# Fitting a minibinder to a Hydrogenophaga glutathione peroxidase

How do you cover a hydrophobic patch when its rim is lined with charges? That was the problem posed by this site on glutathione peroxidase from Hydrogenophaga, where aliphatic and aromatic side chains lay among carboxylates, an arginine and exposed backbone groups.

Here is the target, possibly a single domain of the protein: MSDTARPELPDHLSIDPRSPHHVAAVFEHDIGIRFNGKERFDVAEYCISEGWVKVQSSKTVDRRGQPVLIQLKGPVEVFYR

And here is the 82-residue starting minibinder: DLEVIRQLLELFRIFMSGDRSEVPRIRRELRRLRREHPGFAEGATFLLKAVGMGPSSFAGRANVMAMEAFIKDELEEIRKNQ

In silico complex, binder last:
Amino acid sequence: MSDTARPELPDHLSIDPRSPHHVAAVFEHDIGIRFNGKERFDVAEYCISEGWVKVQSSKTVDRRGQPVLIQLKGPVEVFYR
Amino acid sequence: DLEVIRQLLELFRIFMSGDRSEVPRIRRELRRLRREHPGFAEGATFLLKAVGMGPSSFAGRANVMAMEAFIKDELEEIRKNQ
């Protein structure tokens, strides 16, 4: 069911559907993330209260071929587009 | 059922290649698959959302991963029913 009102963006959110921080309802609309005042396009997970993002490394993969995530500490802002 | 999965995966591969000229055809084919195969409508819808948002989008990548999870679950269901 599509909501006419968009759910409030969570404090902690992951794109991975197997993560306990995955909230499917918010992915009905595009989401922007700013880190240290600049929008990023490589974020896979964020937490506003703890002040970090996890970003996908395009240069490093694990043994299964999945992008390695790197945590960056700093101010996080999120918004629907 | 395996053929529908193959078609979904082929459209996904084309989307991920970044060829934006293919987007109208991908959308058309996904809508057709959704109409013709209601059991796969959820998976087709995830990919439709991702196509609309783009490959770099945070929500777009979430929908890609959701589509991948759907496919894995469908393949496991087929294996159980052999």
């Amino acid at each position: 069911m599509s909501d006419t009102a968009r759910p409030e963006l969570p404090d902690h959110l992951s794109i991975d559907p197997r993560s306990p921080h995955h909230v499917a309802a918010v992915f009905e609309h595009d989401i922007g993330i700013r880190f240290n005042g600049k929008e990023r396009f490589d974020v896979a997970e964020y937490c506003i209260s703890e002040g970090w993002v996890k970003v996908q490394s395009s240069k490093t993969v694990d043994r299964r071929g999945q992008p390695v995530l790197i945590q960056l500490k700093g101010p996080v802002e999120v918004f629907y587009r | 059922d395996l053929e529908v999965i193959r078609q979904l995966l082929e459209l996904f591969r084309i989307f991920m290649s970044g060829d934006r000229s293919e987007v109208p055809r991908i959308r058309r084919e996904l809508r057709r698959l959704r109409r013709e195969h209601p059991g796969f409508a959820e998976g087709a819808t995830f990919l439709l959302k991702a196509v609309g948002m783009g490959p770099s989008s945070f929500a777009g990548r979430a929908n890609v991963m959701a589509m991948e999870a759907f496919i894995k679950d469908e393949l496991e269901e087929i294996r159980k029913n052999q």

Every structure and binding outcome you will meet here was computed, and none was measured.

At the start, the binder's helix 4 set F58 among target L13, I15, F27, I31, I33, V43, A44 and Y46. Binder A59, A62 and M65 packed nearby, while S57, R61 and N63 made hydrogen bonds. From helix 3, binder K49 and M53 reached the target's E28 to D30 stretch. Each round edited the best design so far, which I'll call the template, and was judged against it.

## Round 1: M65F

With M65F, predicted binding was weaker. In helix 4, methionine and phenylalanine both lay against target I15, D16 and P17, so the contacts alone did not explain the loss. Perhaps a flexible chain followed that loop better than a rigid ring.

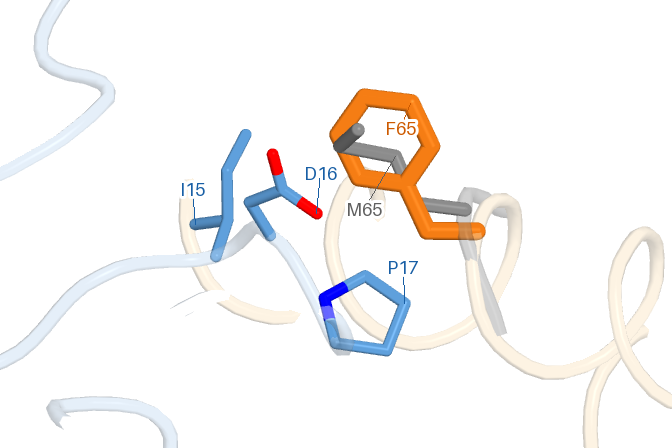
M65F beside target I15, D16 and P17, with the old side chain gray, the new one orange and target residues blue. In every panel, a dashed line is a polar contact in that particular model; the text counts only contacts that most of the models share.

## Round 2: M53Q/A62M/M65Y

M53Q/A62M/M65Y scored far below the template. Binder M53 had rested on target H29 and D30, A62 on I15 and F27, and M65 on the I15 to P17 loop. The variant could not be placed reliably, and no single edit could take the blame.

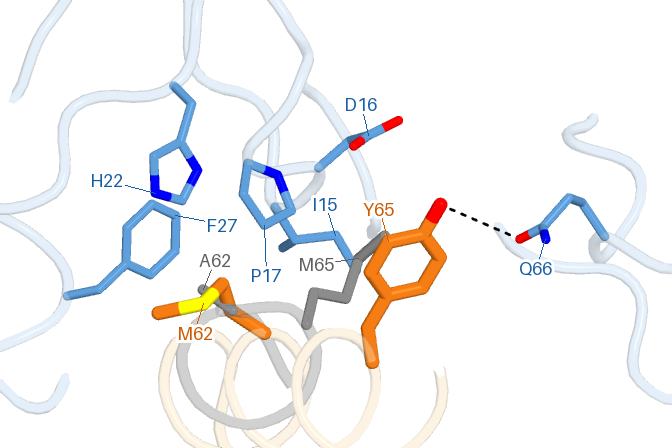
M65Y and A62M with target I15, D16, P17, H22 and F27.

## Round 3: M53Y

M53Y alone brought a large predicted loss. The methionine's packing against target H29 and D30 gave way to an uncertain binding mode. My inference is that a bulky ring fitted poorly between helix 3 and that loop.

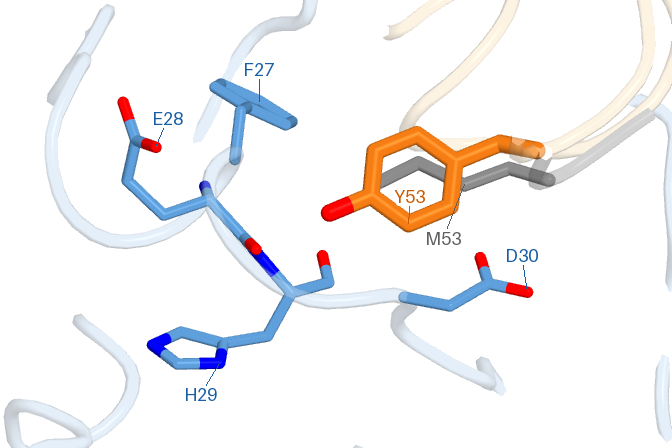
M53Y near target F27, E28, H29 and D30.

## Round 4: F58Y/N63L/A69Y

Under F58Y/N63L/A69Y, computed binding went down sharply. No dependable pose emerged, so we have only chemistry to go on. Binder Y58 would bring a hydroxyl into the hydrophobic patch, L63 could not repeat the side-chain hydrogen bond to the target's F27 backbone, and Y69 added bulk where alanine had grazed target P17 and R18. Any of these might have mattered.

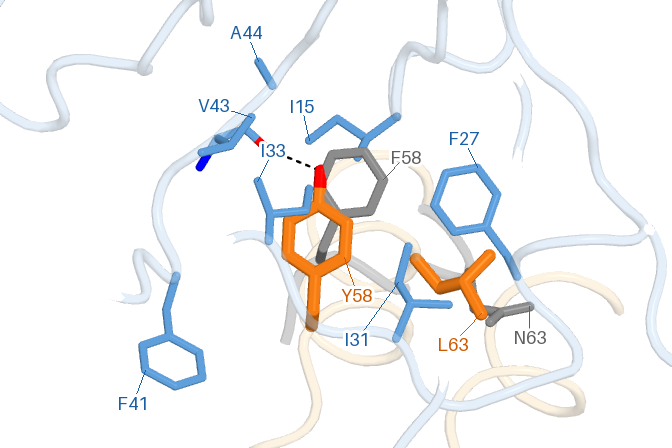
F58Y and N63L among target I15, F27, I31, I33 and V43.

## Round 5: M67F

M67F left predicted binding about the same. Although this position belonged to helix 4, neither side chain kept a contact with the target. The template retained its methionine.

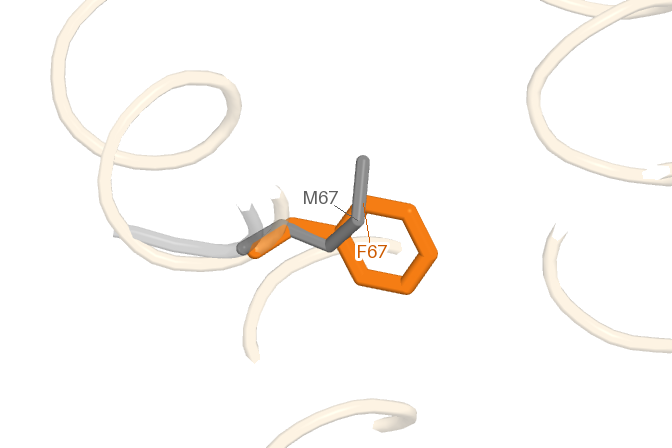
M67F, with no target residue near enough to draw.

## Round 6: A59K

With A59K, the modelled interaction got weaker. The helix 4 alanine had sat against target F27 and D30. Lysine also reached E28 and H29 and formed hydrogen bonds with that stretch, while new contacts appeared at target Q56, F41 and R18. But binder K49 lost its salt bridge to target E28, and binder M53 lost its packing. The longer side chain apparently won its contacts at the expense of helix 3.

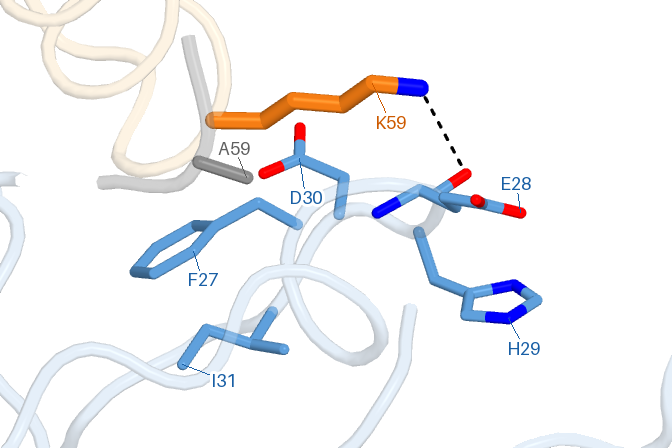
A59K alongside target F27 through I31.

## Round 7: K49T/F58L/A59G

Predicted binding was much weaker for K49T/F58L/A59G. Its placement was unresolved, and each edit had removed something: the charge paired with target E28, the ring in the hydrophobic patch, and the methyl against target F27 and D30. Their effects could not be separated.

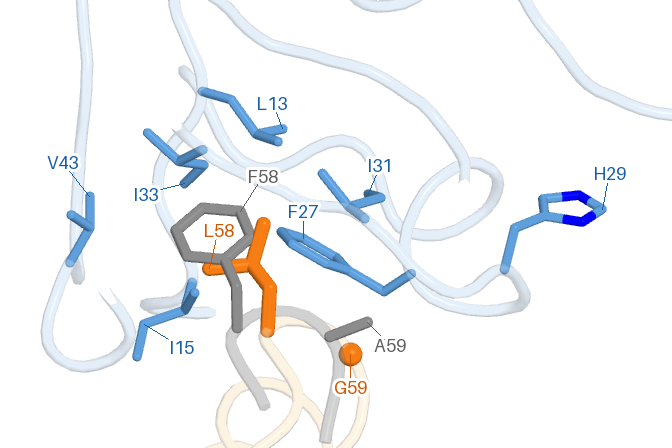
F58L and A59G with target L13, I15, F27, I31, I33 and V43.

## Round 8: A59I

A59I sent computed binding far down. Alanine had fitted against target F27 and D30, whereas isoleucine gave no trustworthy pose. Taken with the lysine result, this suggested little room at binder position 59, especially for branching next to the backbone.

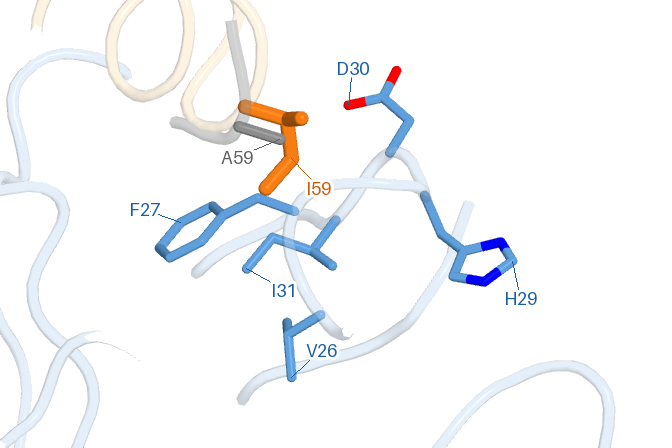
A59I beside target V26, F27, H29, D30 and I31.

## Round 9: A62R/A69S/D73E

A62R/A69S/D73E produced a large predicted loss. Binder A62 had nestled against target I15 and F27, while A69 and D73 only brushed the loop carrying target R18. A long, charged arginine in a snug hydrophobic spot was a natural suspect, but the edits came together and the geometry was uncertain.

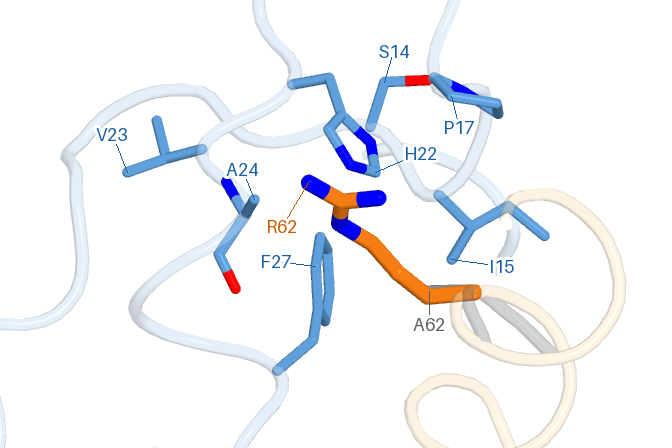
A62R, with the variant laid onto the earlier design's pose, near target I15, P17, H22 and F27.

## Round 10: M65I

M65I scored below the template. Isoleucine kept the packing on target I15 and P17 but no longer touched D16. As with phenylalanine, the result hinted that methionine's long, unbranched shape suited this loop.

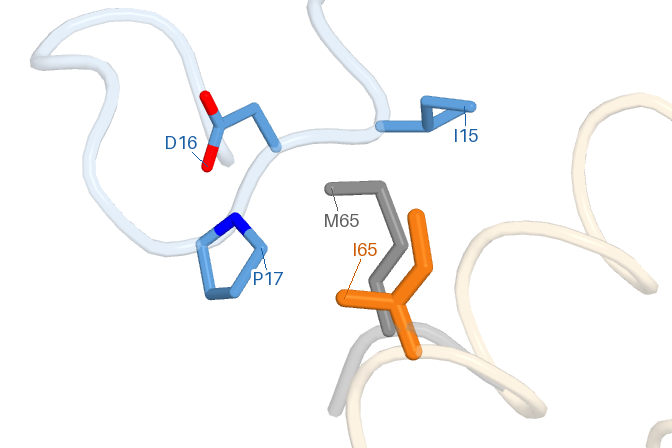
M65I against target I15, D16 and P17.

## Round 11: K49R

With K49R, the modelled interaction got stronger. From helix 3, arginine preserved the salt bridge to target E28 and also packed against that residue. Its broad guanidinium group plausibly offered more surface for the same charge. R49 entered the template.

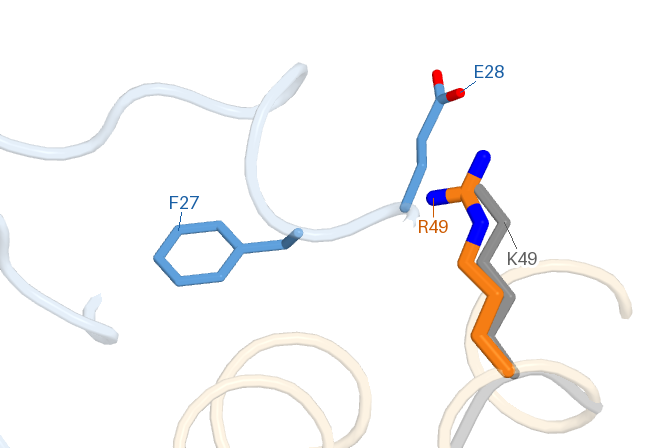
K49R beside target F27 and E28.

## Round 12: K80R

K80R scored about level with the template. Near the end of helix 4, neither lysine nor arginine engaged the target consistently, and the template stayed as it was.

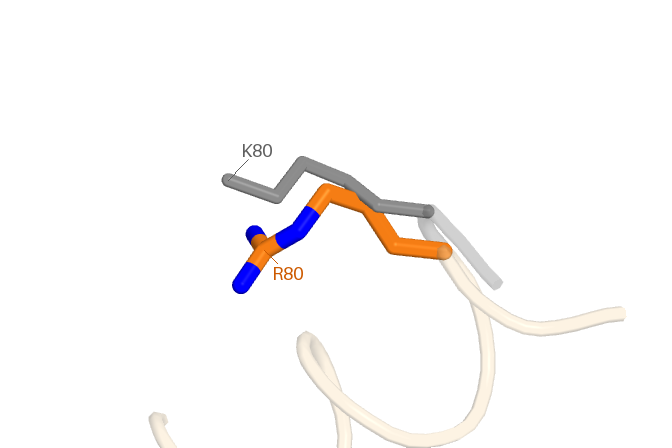
K80R, with no target residue within drawing distance.

## Round 13: A59L/N63M/A69Q

Computed binding went down with A59L/N63M/A69Q. Binder L59 traded target I31 for H29, and M63 gave up the hydrogen bond to the target's F27 backbone. Binder Q69 gained packing on target P17 and R18, and other contacts formed elsewhere, yet R49 let go of target E28 and M53 of target H29. That echoed A59K, although leucine's part was not isolated.

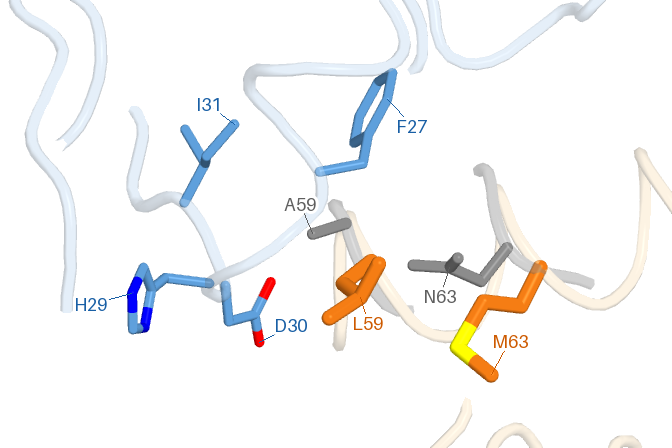
A59L and N63M with target F27, H29, D30 and I31.

## Round 14: M53K

M53K gave a predicted loss. In this template, methionine had spanned target E28, H29 and D30. Lysine kept H29 and hydrogen-bonded to the E28 backbone, but D30 lost its contacts with binder positions 53, 57 and 59. A positive charge near acidic residues was evidently not enough to replace methionine's packing.

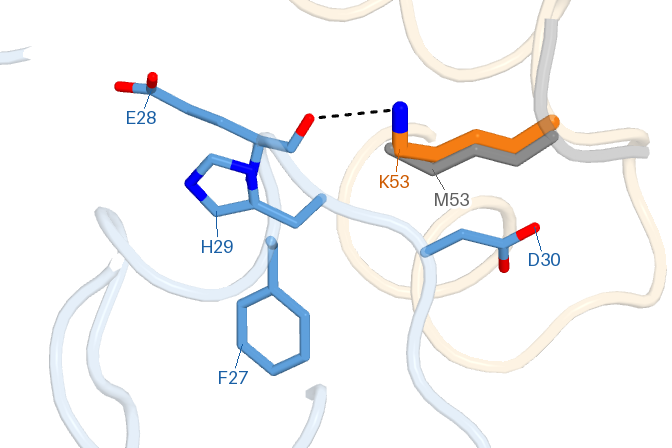
M53K near target F27, E28, H29 and D30.

## Round 15: A59L/R61I/A69V

For A59L/R61I/A69V, the modelled interaction got much weaker. Binder R61 had hydrogen-bonded to target Q56 and the backbone of F41 and V43, which an isoleucine side chain cannot do. Crowding at position 59 may have contributed too, but without a credible pose the cause stayed open.

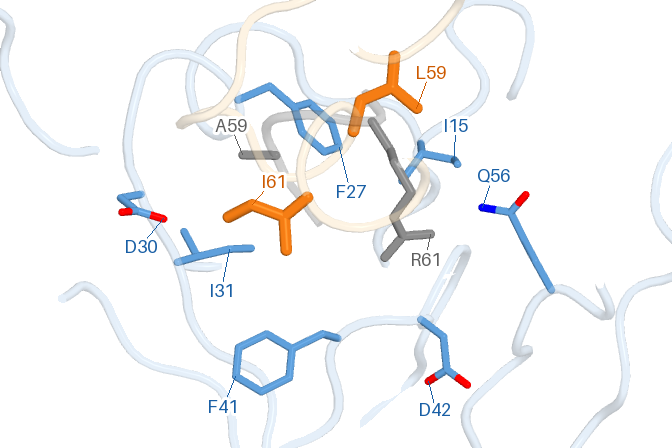
A59L and R61I with target I15, F27, D30, F41, D42 and Q56.

## Round 16: R61K/K72E/K80R

R61K/K72E/K80R scored above the template. Binder K61 kept the hydrogen bond to the target's F41 backbone, dropped those to V43 and Q56, and packed against I15 and Q56. Further along helix 4, K72 had held a positive charge close to target R18, and E72 now formed a salt bridge with it. Turning repulsion into attraction was an appealing explanation, though untested alone. Binder R80 again made no lasting contact. All three edits were carried forward.

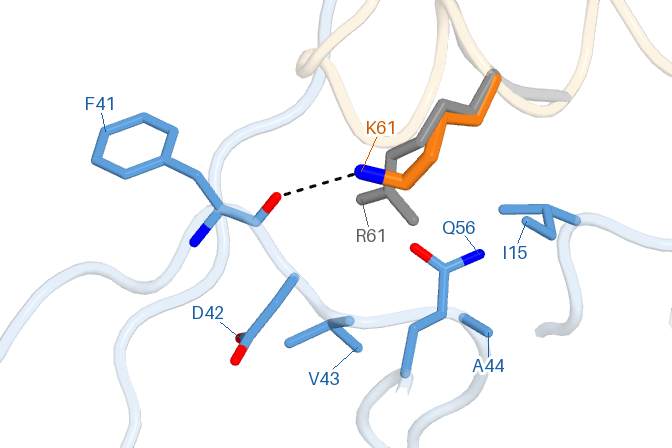
R61K among target I15, F41, D42, V43 and Q56.

## Round 17: F12R

F12R brought a predicted gain and joined the template. Neither residue at this helix 1 position held a contact with the target, and binder K61 actually lost its packing on target Q56. The contacts did not account for this one.

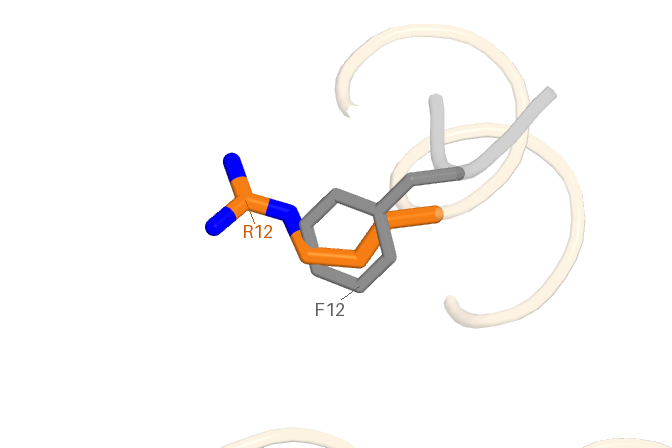
F12R, with no target residue close enough to show.

## Round 18: F58W

With F58W, predicted binding was far weaker. Tryptophan stayed in the hydrophobic patch, exchanged target A44 for F41, and even added a hydrogen bond to the V43 backbone. So modest a change in contacts hardly explained the loss; the larger ring may simply have fitted less well.

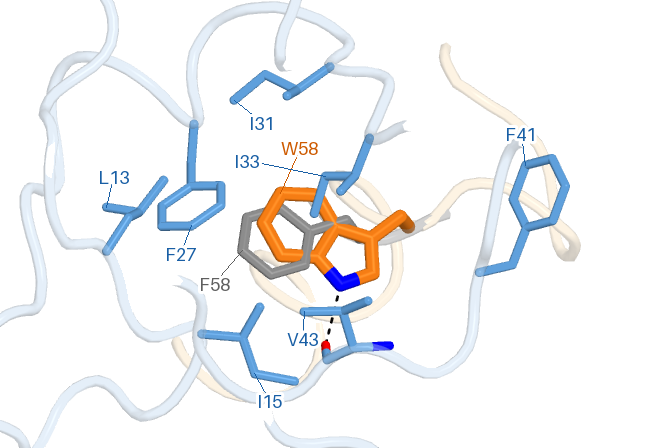
F58W among target L13, I15, F27, I31, I33, F41 and V43.

## What this target wants from a binder

The best design was the template from round 17, carrying F12R/K49R/R61K/K72E/K80R. It scored far above the start, and its interface was predicted with confidence.

Here is its sequence: DLEVIRQLLELRRIFMSGDRSEVPRIRRELRRLRREHPGFAEGATFLLRAVGMGPSSFAGKANVMAMEAFIEDELEEIRRNQ

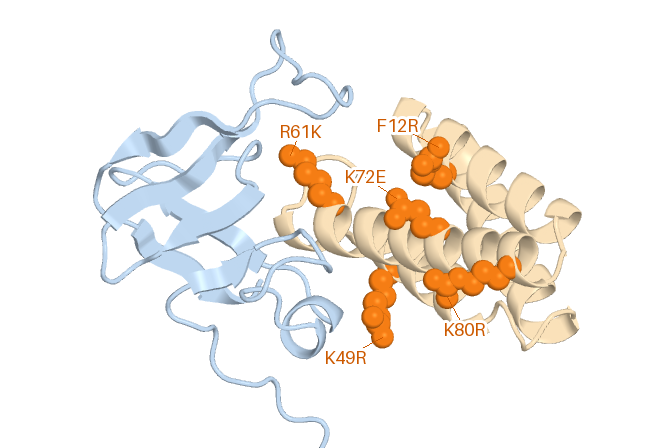
The whole final complex, with the target pale blue, the binder pale orange and side chains that differ from the start as orange spheres.

So what should you take home? At the centre, the predictions favored phenylalanine at binder position 58, with small alanines at 59 and 62 against target F27, although position 62 was only changed alongside others. On either side, they favored flexible methionines at 53 and 65, lying along the target's loops.

Around the rim, they favored complementary charge: binder R49 against target E28, and binder E72 and D73 both bridging to target R18. The best design also had hydrogen bonds from binder S57 to target D30, N63 to the F27 backbone, and K61 to Q56 and the F41 backbone. Arginine at binder position 12 was favored for reasons that remained unclear.

The predictions argued against tryptophan at 58, bulk at 59, and aromatic rings in place of either methionine, as well as lysine at 53 or isoleucine at 65. Several variants gained hydrogen bonds and still scored below their template, so whenever you add a contact, ask what it displaced.